# Antibody substitutions against holo-[acyl-carrier-protein] synthase

The target is holo-[acyl-carrier-protein] synthase from Actinomycetota, the enzyme that attaches a phosphopantetheine arm to acyl carrier protein.

Target sequence: MSAIGLDLLEIDRLERALERRPRLAQRLFTDAERAYAASKARPAQHLAARFCAKEAVAKALRLQAWSWQDIEVVGGPDGARVVLRGGLAGLGADVDVSLTHSRGMAGAVALVR

The site combines helices bearing arginines (R13, R20, R27), an acid (E55) and hydrophobic residues (L14, L24, L28, F51, W68, L91) with loops that include R21, L63 through S67, G87 and L88.

The binder is an antibody Fv, numbered sequentially along each chain. Starting sequences: VH: EVQLVESGGGLVQPGGSLKLSCAASGFDDDDYLSNWVRQAPGKGLEWVARIKNELNSYDTYYADSVKDRFTISRDDSKNTAYLQMNNLKTEDTAVYYCAREEFYPPDGMSYWGQGTLVTVSS VL: QTVVTQEPSLTVSPGGTVTLTCGSSTGAITQYINANWVQQKPGQAPRGLIGSVTNRFSGTPARFSGSLLGGKAALTLSGVQPEDEAEYYCLLLHNNLWVFGGGTKLTVL

Here is the predicted structure of the unmutated complex.
């Protein structure tokens, strides 16, 4: 029933958490997402935007239990999109996302169609 | 070796205040959410409050029965969560447990302390 | 106001199998609802058993399994031991708030 989710995150907050929690990046992000971010001039802002996208998707789908690995943000020539995997693949949901980031903030919106 | 230890319980008169602490030791560097759960004598478990982690801006949530009277907080440098209880009522008499909740991935209340007794009586 | 409903009591013989259920007033419980199971023996602190419907926490014996059954969360004990006599609470996460059920008193006779 809920169709929209939104999330914002201070990029420095994610950076500090990843520094303090050595395994956290592997828990939050897929290998592909980390590789994408590592290919960019400032990886942290791309990881923060993906964190926001996963939160926004979970909010839009009203999920109370979900794995961060099961919401994957895939970059492409036409922009980012979301693939639902594992336990979420059975939802059959079609979710659009839009991601943004600046020097200090990242954000994402999710729309369930 | 993983341990949660509650403290700060005791006898207090109605309208009084107490601050409970939940000290954690032996945990890995994984992130967590913290909860307070209470159990009145002879009754079942009742969830009281929840605080999220730094990535989630330490967002807080409360049961209706304690909203505006209780405040949950945490100090990550001390690996300790707190419950400030103000304007206590006799119906707040209970054993108060802290419980840690795994979040990456989301899970549940996997670790519990031993509890601390709060008695609100004239 | 979410209400979580459990059987008040159940009895099982040692070595037997029993299933406890957990229902929600808001509708069917799905794999996307975070349902937990907690054990509490008399005079003791609660102990987490199962999270996210099916995930055994570290230290939870293999004879405990979580599942979905007819729109409810279910806790199945196979090969019940005398030490499994306890109260079992279900709890659900709904809009960032946890809600406990009333508990099931399991008697092992």
């Amino acid at each position: 029933m809920s169709a929209i989710g939104l999330d914002l995150l201070e990029i420095d907050r994610l950076e500090r958490a990843l520094e303090r929690r050595p395994r956290l990046a592997q828990r939050l992000f897929t290998d592909a997402e980390r590789a994408y971010a590592a290919s960019k001039a400032r990886p942290a802002q791309h990881l923060a935007a993906r964190f926001c996208a996963k939160e926004a998707v979970a909010k839009a789908l009203r999920l109370q239990a979900w794995s961060w690995q099961d919401i994957e943000v895939v970059g492409g020539p036409d922009g980012a999109r979301v693939v639902l995997r594992g336990g979420l693949a059975g939802l059959g949901a079609d979710v659009d996302v839009s991601l943004t980031h600046s020097r200090g903030m990242a954000g994402a919106v999710a729309l369930v169609r | 070796e993983v341990q949660l230890v509650e403290s700060g319980g005791g006898l207090v008169q109605p309208g009084g205040s107490l601050k409970l602490s939940c000290a954690a030791s032996g945990f890995d560097d994984d992130d967590y959410l913290s909860n307070w759960v209470r159990q009145a004598p002879g009754k079942g478990l009742e969830w009281v409050a929840r605080i999220k982690n730094e990535l989630n801006s330490y967002d807080t949530y409360y049961a209706d029965s304690v909203k505006d009277r209780f405040t949950i907080s945490r100090d990550d440098s001390k690996n300790t969560a707190y419950l400030q209880m103000n304007n206590l009522k006799t119906e707040d008499t209970a054993v108060y447990y802290c419980a840690r909740e795994e979040f990456y991935p989301p899970d549940g209340m996997s670790y519990w302390g031993q509890g601390t007794l709060v008695t609100v009586s004239s | 106001q979410t209400v979580v409903t459990q059987e008040p009591s159940l009895t099982v013989s040692p070595g037997g199998t029993v299933t406890l259920t957990c229902g929600s007033s808001t509708g069917a419980i799905t794999q996307y609802i975070n349902a937990n199971w907690v054990q509490q023996k008399p005079g003791q602190a609660p102990r987490g058993l199962i999270g996210s419907v099916t995930n055994r926490f570290s230290g939870t014996p293999a004879r405990f399994s979580g599942s979905l059954l007819g729109g409810k969360a279910a806790l199945t004990l196979s090969g019940v031991q005398p030490e499994d006599e306890a109260e079992y609470y279900c709890l659900l996460l709904h809009n960032n708030l946890w809600v406990f059920g009333g508990g099931t008193k399991l008697t092992v006779l």

Every structure and binding outcome described here is computed, and none is measured.

## Heavy-chain D30G

Heavy-chain D30, in CDR-H1, only grazes target R21. What happens when glycine replaces it?

Prediction: The substitution is neutral, and the starting design remains the running best. Glycine also grazes R21, suggesting that the carboxylate contributes little in this background.

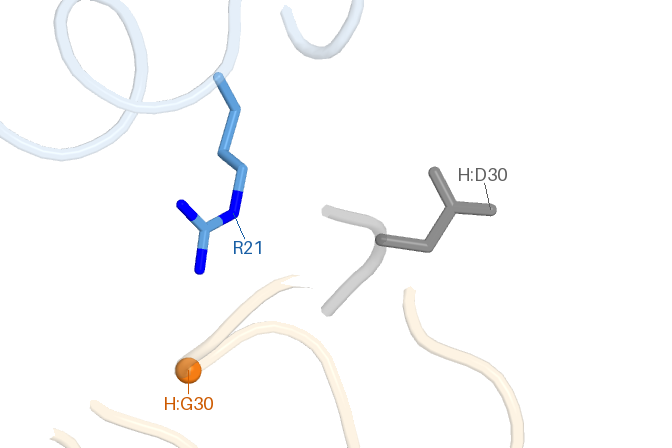
Heavy-chain D30G near target R21, with the old binder overlaid on the new pose, the old side chain gray, the new residue orange and the target blue. Dashes in these pictures mark polar contacts in a single prediction; only those that persist from model to model count as bonds in the text.

## Heavy-chain E54L

Heavy-chain E54, in CDR-H2, rests against target R13 and forms salt bridges with R16 and R20. How does uncharged leucine fare?

Prediction: Modelled affinity is about the same, and the mutant is set aside. Leucine keeps the R13 packing but loses the salt bridges, which may scarcely repay the cost of stripping water from their charges.

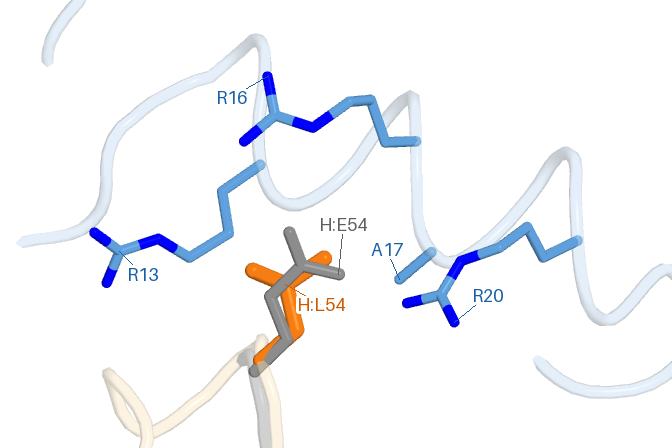
Heavy-chain E54L with target R13, R16, A17 and R20.

## Heavy-chain Y104F

Heavy-chain Y104, in CDR-H3, lies against target L24, L28 and W68 and has a backbone hydrogen bond to R27. Does removing its hydroxyl matter?

Prediction: The change is neutral, so tyrosine stays. Phenylalanine contacts target L24, R27, L28 and W68, suggesting that the ring is sufficient. Elsewhere, heavy-chain N56 and F103 gain contacts while L55 and P106 lose some.

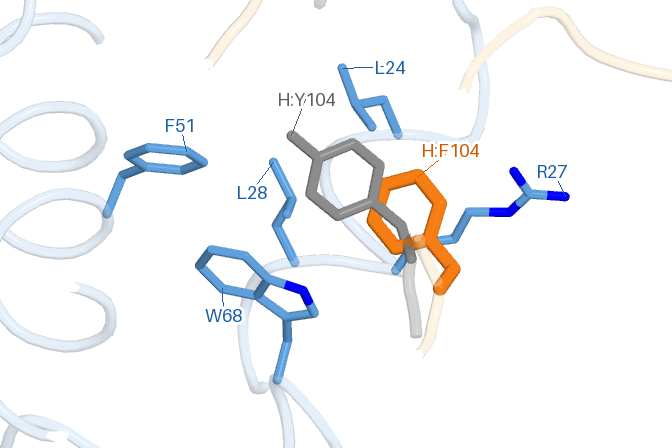
Heavy-chain Y104F among target L24, R27, L28, F51 and W68.

## Light-chain Y32G

Light-chain Y32, in CDR-L1, nestles against target L63, L88 and L91. It pairs backbone to backbone with Q64 and A65 and hydrogen-bonds to the G87 backbone. What follows from removing its side chain?

Prediction: Computed affinity decreases, and tyrosine is retained. The mutant cannot be placed reliably on the target, so its contacts are unknown. The ring probably helps anchor the loop on the leucine patch.

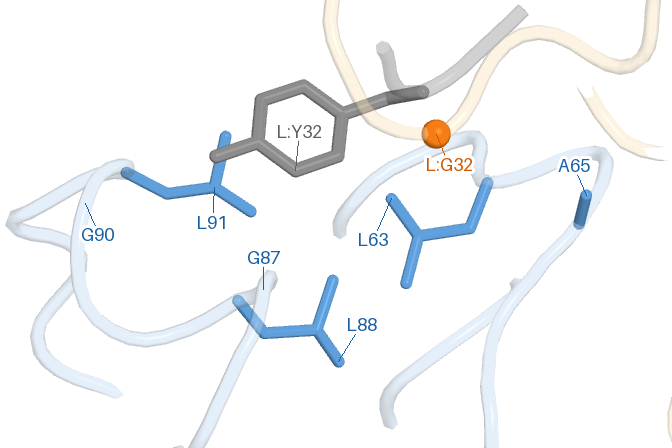
Light-chain Y32G with target L63, A65, G87, L88, G90 and L91.

## Light-chain Y32A

Alanine leaves a methyl group where light-chain Y32 meets target L63, L88 and L91. How does it compare with tyrosine?

Prediction: The substitution is strongly deleterious and is dropped. The binding pose is again uncertain. A methyl group presumably cannot cover the leucines, though no contacts are available to explain why the penalty exceeds that of glycine.

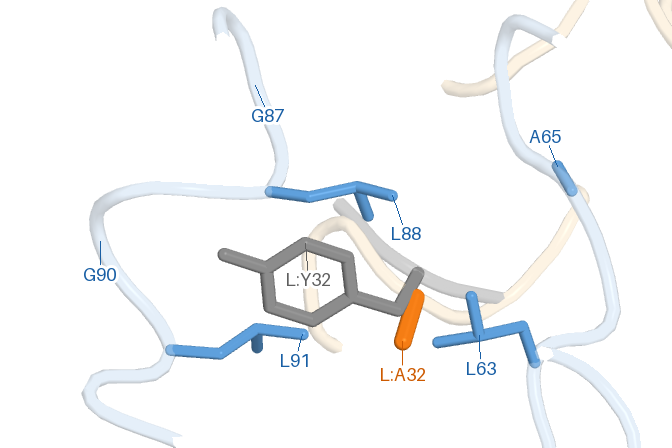
Light-chain Y32A with target L63, A65, G87, L88, G90 and L91.

## Heavy-chain N56Q

Heavy-chain N56, in CDR-H2, makes only marginal contact with target E55. What does an extra methylene do?

Prediction: Modelled affinity increases, making this mutant the running best. Glutamine hydrogen-bonds to E55, probably because its amide reaches farther. Heavy-chain F103 also settles against target F51 and W68 and gains a backbone hydrogen bond to W68, while heavy-chain P106 leaves target W66. Part of the benefit may therefore be indirect.

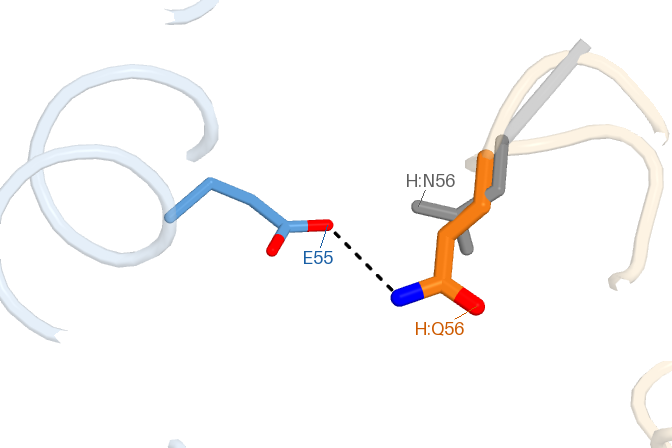
Heavy-chain N56Q beside target E55.

## Heavy-chain Y104F in the N56Q background

Heavy-chain Y104 now rests on target L24, R27 and L28. How does phenylalanine behave in this setting?

Prediction: Expected affinity holds steady, and the running best is unchanged. Phenylalanine keeps those neighbours and adds target W68, so an extra contact need not bring an advantage.

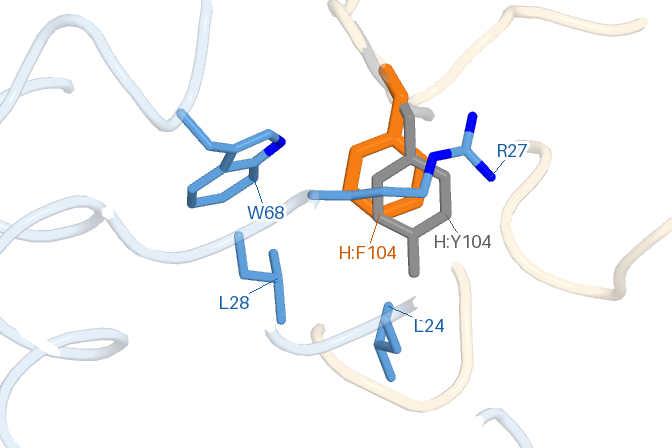
Heavy-chain Y104F with target L24, R27, L28 and W68.

## Light-chain I33S

Light-chain I33, in CDR-L1, brushes target Q64. What is the effect of a small, polar serine?

Prediction: The substitution is beneficial and joins heavy-chain N56Q in the running best. Serine only skims target Q64 and A65, so direct contacts do not explain the gain. A smaller side chain might let the loop sit more comfortably.

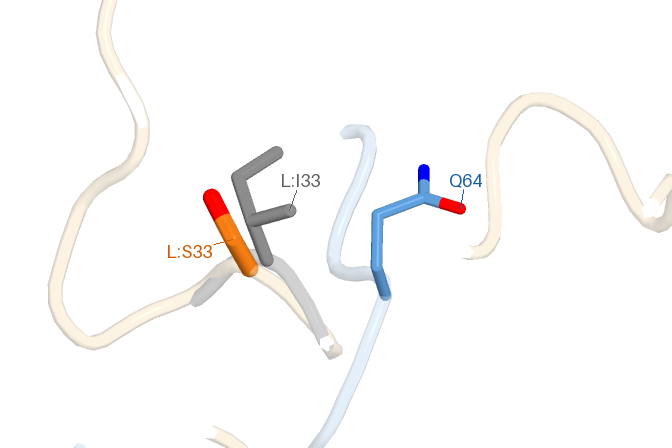
Light-chain I33S beside target Q64.

## Heavy-chain Y104F in the N56Q + light-chain I33S background

With light-chain S33 in place, heavy-chain Y104 still meets target L24, R27 and L28. What does phenylalanine do here?

Prediction: It is neutral once more and is not kept. The ring picks up target W68, while heavy-chain D29 loses its packing against target R21. The hydroxyl appears dispensable across these backgrounds.

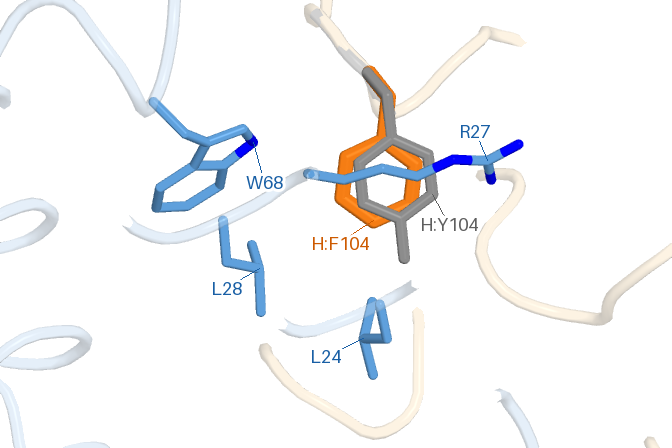
Heavy-chain Y104F among target L24, R27, L28 and W68.

## Heavy-chain Y104Q + light-chain N96Y

Heavy-chain Y104 contacts target L24, R27 and L28, while light-chain N96, in CDR-L3, grazes target Q64. What if the first gives up a ring and the second acquires one?

Prediction: The pair is neutral and is set aside. Glutamine touches and hydrogen-bonds to R27, and the new tyrosine just reaches target K59 and Q64. Heavy-chain F103 takes up target L28, CDR-H1 salt bridges rearrange, and light-chain N95 loses its backbone hydrogen bond to Q64. Gains and losses may cancel.

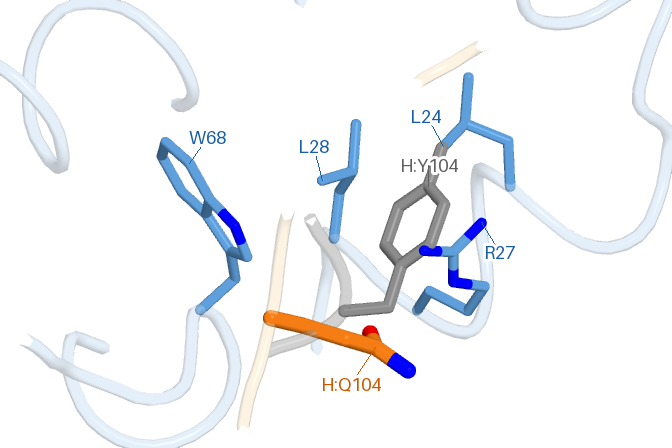
Heavy-chain Y104Q with target L24, R27, L28 and W68.

## Heavy-chain L55F

Heavy-chain L55, in CDR-H2, sits among target L14, L24 and F51. How does this hydrophobic pocket receive phenylalanine?

Prediction: Computed affinity decreases, so leucine stays. The ring touches L14 and F51 but trades L24 for target A17, and light-chain N95 loses its backbone hydrogen bond to target Q64. The pocket seems to select for shape as well as hydrophobicity.

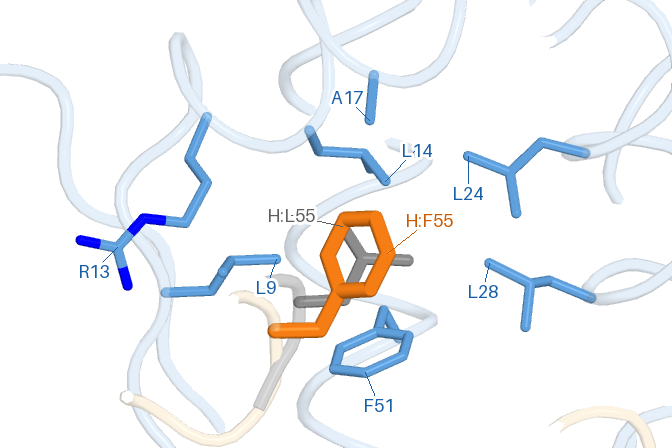
Heavy-chain L55F among target L9, R13, L14, A17, L24, L28 and F51.

## Heavy-chain Q56K + light-chain Y32G

Heavy-chain Q56 hydrogen-bonds to target E55. Light-chain Y32 covers target L63, L88 and L91 and bonds to the Q64 and L91 backbones. What results from adding a positive charge and removing the ring?

Prediction: Modelled affinity decreases sharply, and neither substitution is kept. Lysine forms salt bridges with target D7 and E55. Glycine pairs with the target backbone at Q64 and A65 but leaves the leucines uncovered. Since Y32G alone is deleterious in the starting design, it probably contributes; the effect of lysine is not isolated.

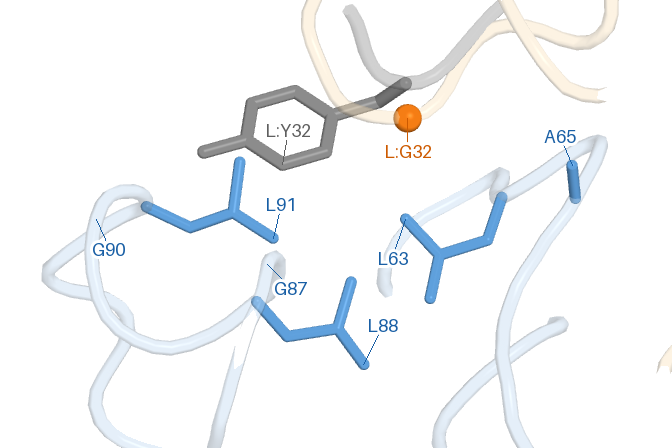
Light-chain Y32G near target L63, A65, G87, L88, G90 and L91.

## Light-chain Y32H + S33V

Light-chain Y32 lies on target L63, L88 and L91, and light-chain S33 skims target Q64 and A65. How do histidine and valine compare?

Prediction: The pair is deleterious and is dropped. Histidine bonds backbone to backbone with Q64 and A65 and touches L63 and L91, but misses L88. Valine scarcely reaches Q64. The smaller, more polar ring, the return of a branched neighbour, or both could be responsible.

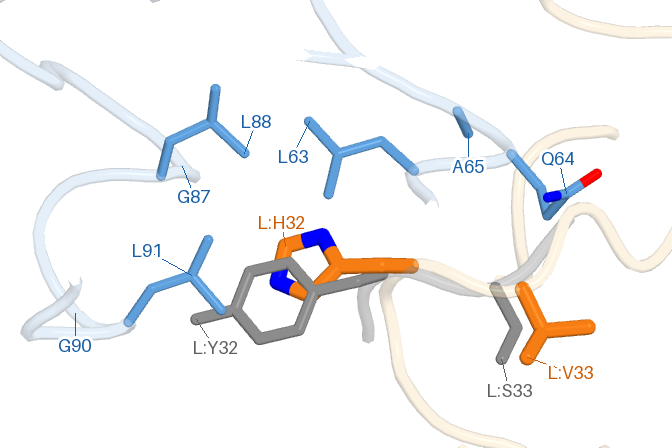
Light-chain Y32H + S33V with target L63, Q64, A65, G87, L88, G90 and L91.

## Heavy-chain S57Y

Heavy-chain S57, in CDR-H2, hydrogen-bonds to target R13. What does a much larger tyrosine do?

Prediction: Expected affinity is essentially unchanged, and serine stays. Tyrosine lies against target L9, E10 and R13 and bonds to the E10 backbone. These gains may be offset by losing the serine hydrogen bond and the contact between heavy-chain D29 and target R21.

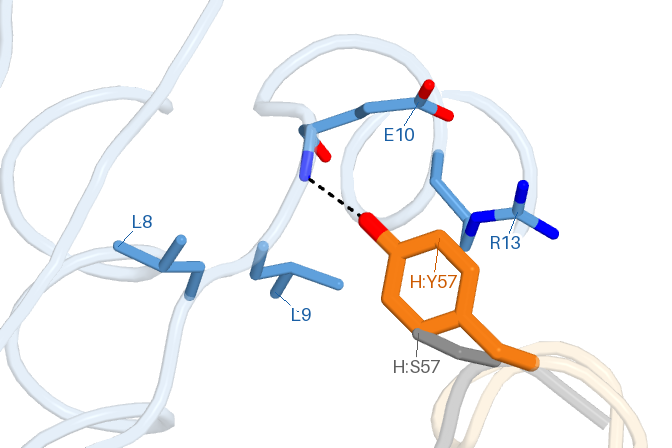
Heavy-chain S57Y with target L8, L9, E10 and R13.

## Light-chain N34L

Light-chain N34, in CDR-L1, touches target Q64 and A65 and hydrogen-bonds to the Q64 backbone. What happens with leucine, similar in size but nonpolar?

Prediction: The substitution is deleterious, so asparagine remains. Leucine preserves the packing but cannot supply the hydrogen bond, and light-chain N95 also loses its bond to Q64. Although heavy-chain L55 and light-chain Y32 gain contacts, this stretch of target backbone seems to prefer a polar partner.

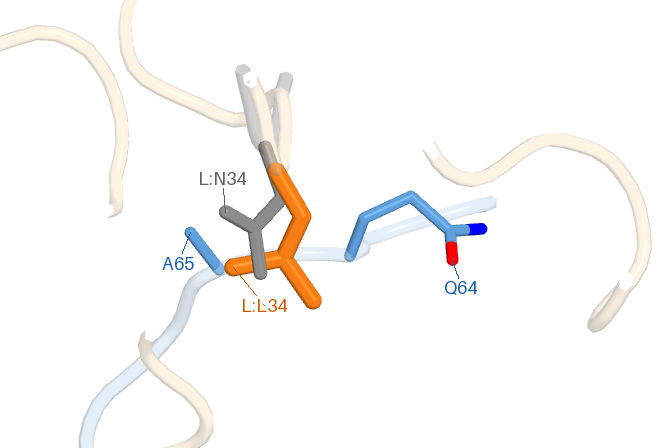
Light-chain N34L beside target Q64 and A65.

## Heavy-chain L55W + Y104F

Heavy-chain L55 contacts target L14, L24 and F51, while heavy-chain Y104 contacts target L24, R27 and L28. How do tryptophan and phenylalanine fare together?

Prediction: Computed affinity decreases greatly, and the running best stands. Tryptophan meets target L9, L14, A17 and F51, and phenylalanine adds W68. Heavy-chain F103 loses its backbone hydrogen bond to W68, and CDR-H1 salt bridges shift or break. Because Y104F alone is neutral in this background, the bulky tryptophan is the likely cause.

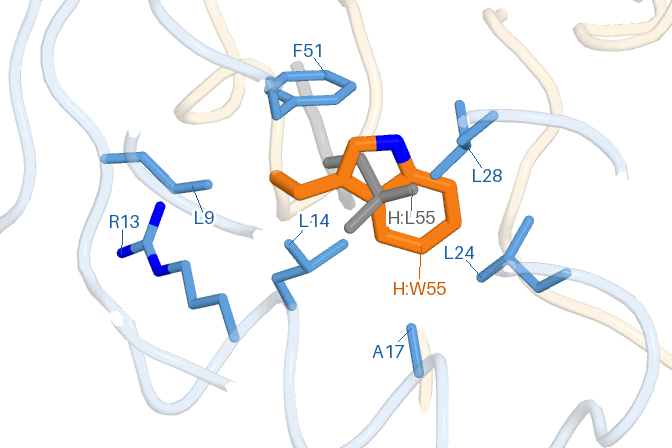
Heavy-chain L55W among target L9, R13, L14, A17, L24, L28 and F51.

## Heavy-chain D107R + light-chain Y32F

Heavy-chain D107, in CDR-H3, has no persistent target contact. Light-chain Y32 covers target L63, L88 and L91 and bonds to the Q64 and L91 backbones. What follows from reversing the charge and removing the hydroxyl?

Prediction: Modelled affinity increases, and both substitutions enter the running best. Arginine lies along target A65 and W66 and hydrogen-bonds to the W66 backbone. Phenylalanine retains the leucine packing and pairs with the Q64 and A65 backbones. The bond to L91 is lost, as is that from light-chain N95 to Q64. The reach of arginine and a less polar ring may each help, but neither is tested alone.

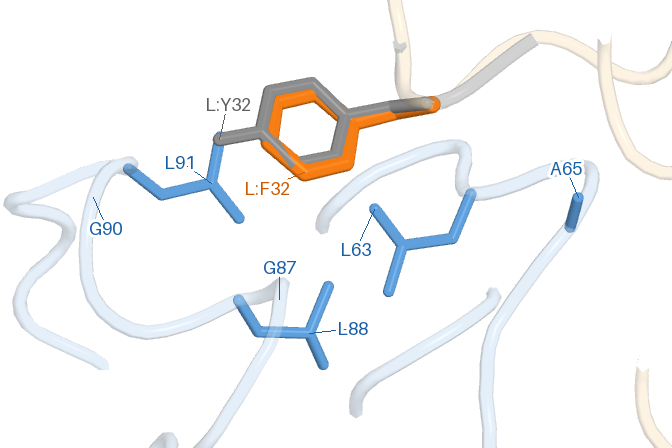
Light-chain Y32F with target L63, A65, G87, L88, G90 and L91.

## Heavy-chain N56Q + D107R with light-chain Y32F + I33S

This combination is the best overall and is predicted to bind far better than the starting design.

Final sequences: VH: EVQLVESGGGLVQPGGSLKLSCAASGFDDDDYLSNWVRQAPGKGLEWVARIKNELQSYDTYYADSVKDRFTISRDDSKNTAYLQMNNLKTEDTAVYYCAREEFYPPRGMSYWGQGTLVTVSS VL: QTVVTQEPSLTVSPGGTVTLTCGSSTGAITQFSNANWVQQKPGQAPRGLIGSVTNRFSGTPARFSGSLLGGKAALTLSGVQPEDEAEYYCLLLHNNLWVFGGGTKLTVL

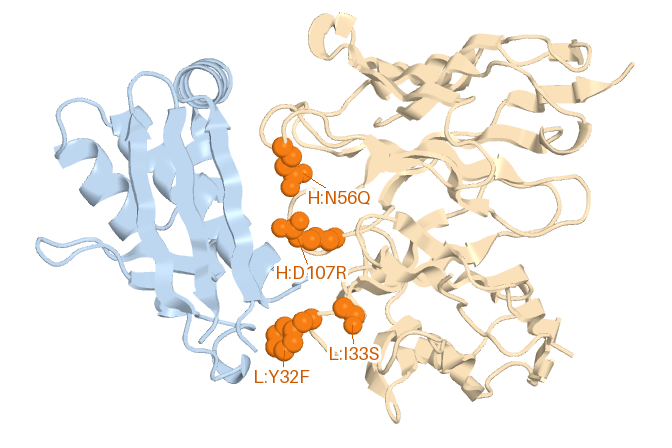
The whole final complex, with the target pale blue, the binder pale orange and the side chains that differ from the start as orange spheres.

## What this target wants from a binder

The predictions favor hydrophobic side chains matched to each patch. Light-chain position 32 calls for phenylalanine or tyrosine over target L63, L88 and L91. Heavy-chain position 55 prefers leucine to larger aromatics against target L14 and F51. Heavy-chain F103 and Y104 meet target W68, and position 104 accepts phenylalanine equally well.

Around these anchors, the favored polar groups are heavy-chain Q56, reaching target E55, and light-chain N34, bonding to the target Q64 backbone. Serine is preferred to isoleucine at light-chain position 33. Heavy-chain R107, lying along target A65 and W66, is favored in combination with light-chain F32.

The predictions argue against glycine or alanine at light-chain position 32, a nonpolar replacement for light-chain N34, and extra bulk at heavy-chain position 55. Acidic heavy-chain residues complement the target's arginines, but replacing heavy-chain D30 or E54 in the starting design is neutral, so a salt bridge alone is weak evidence that a position matters.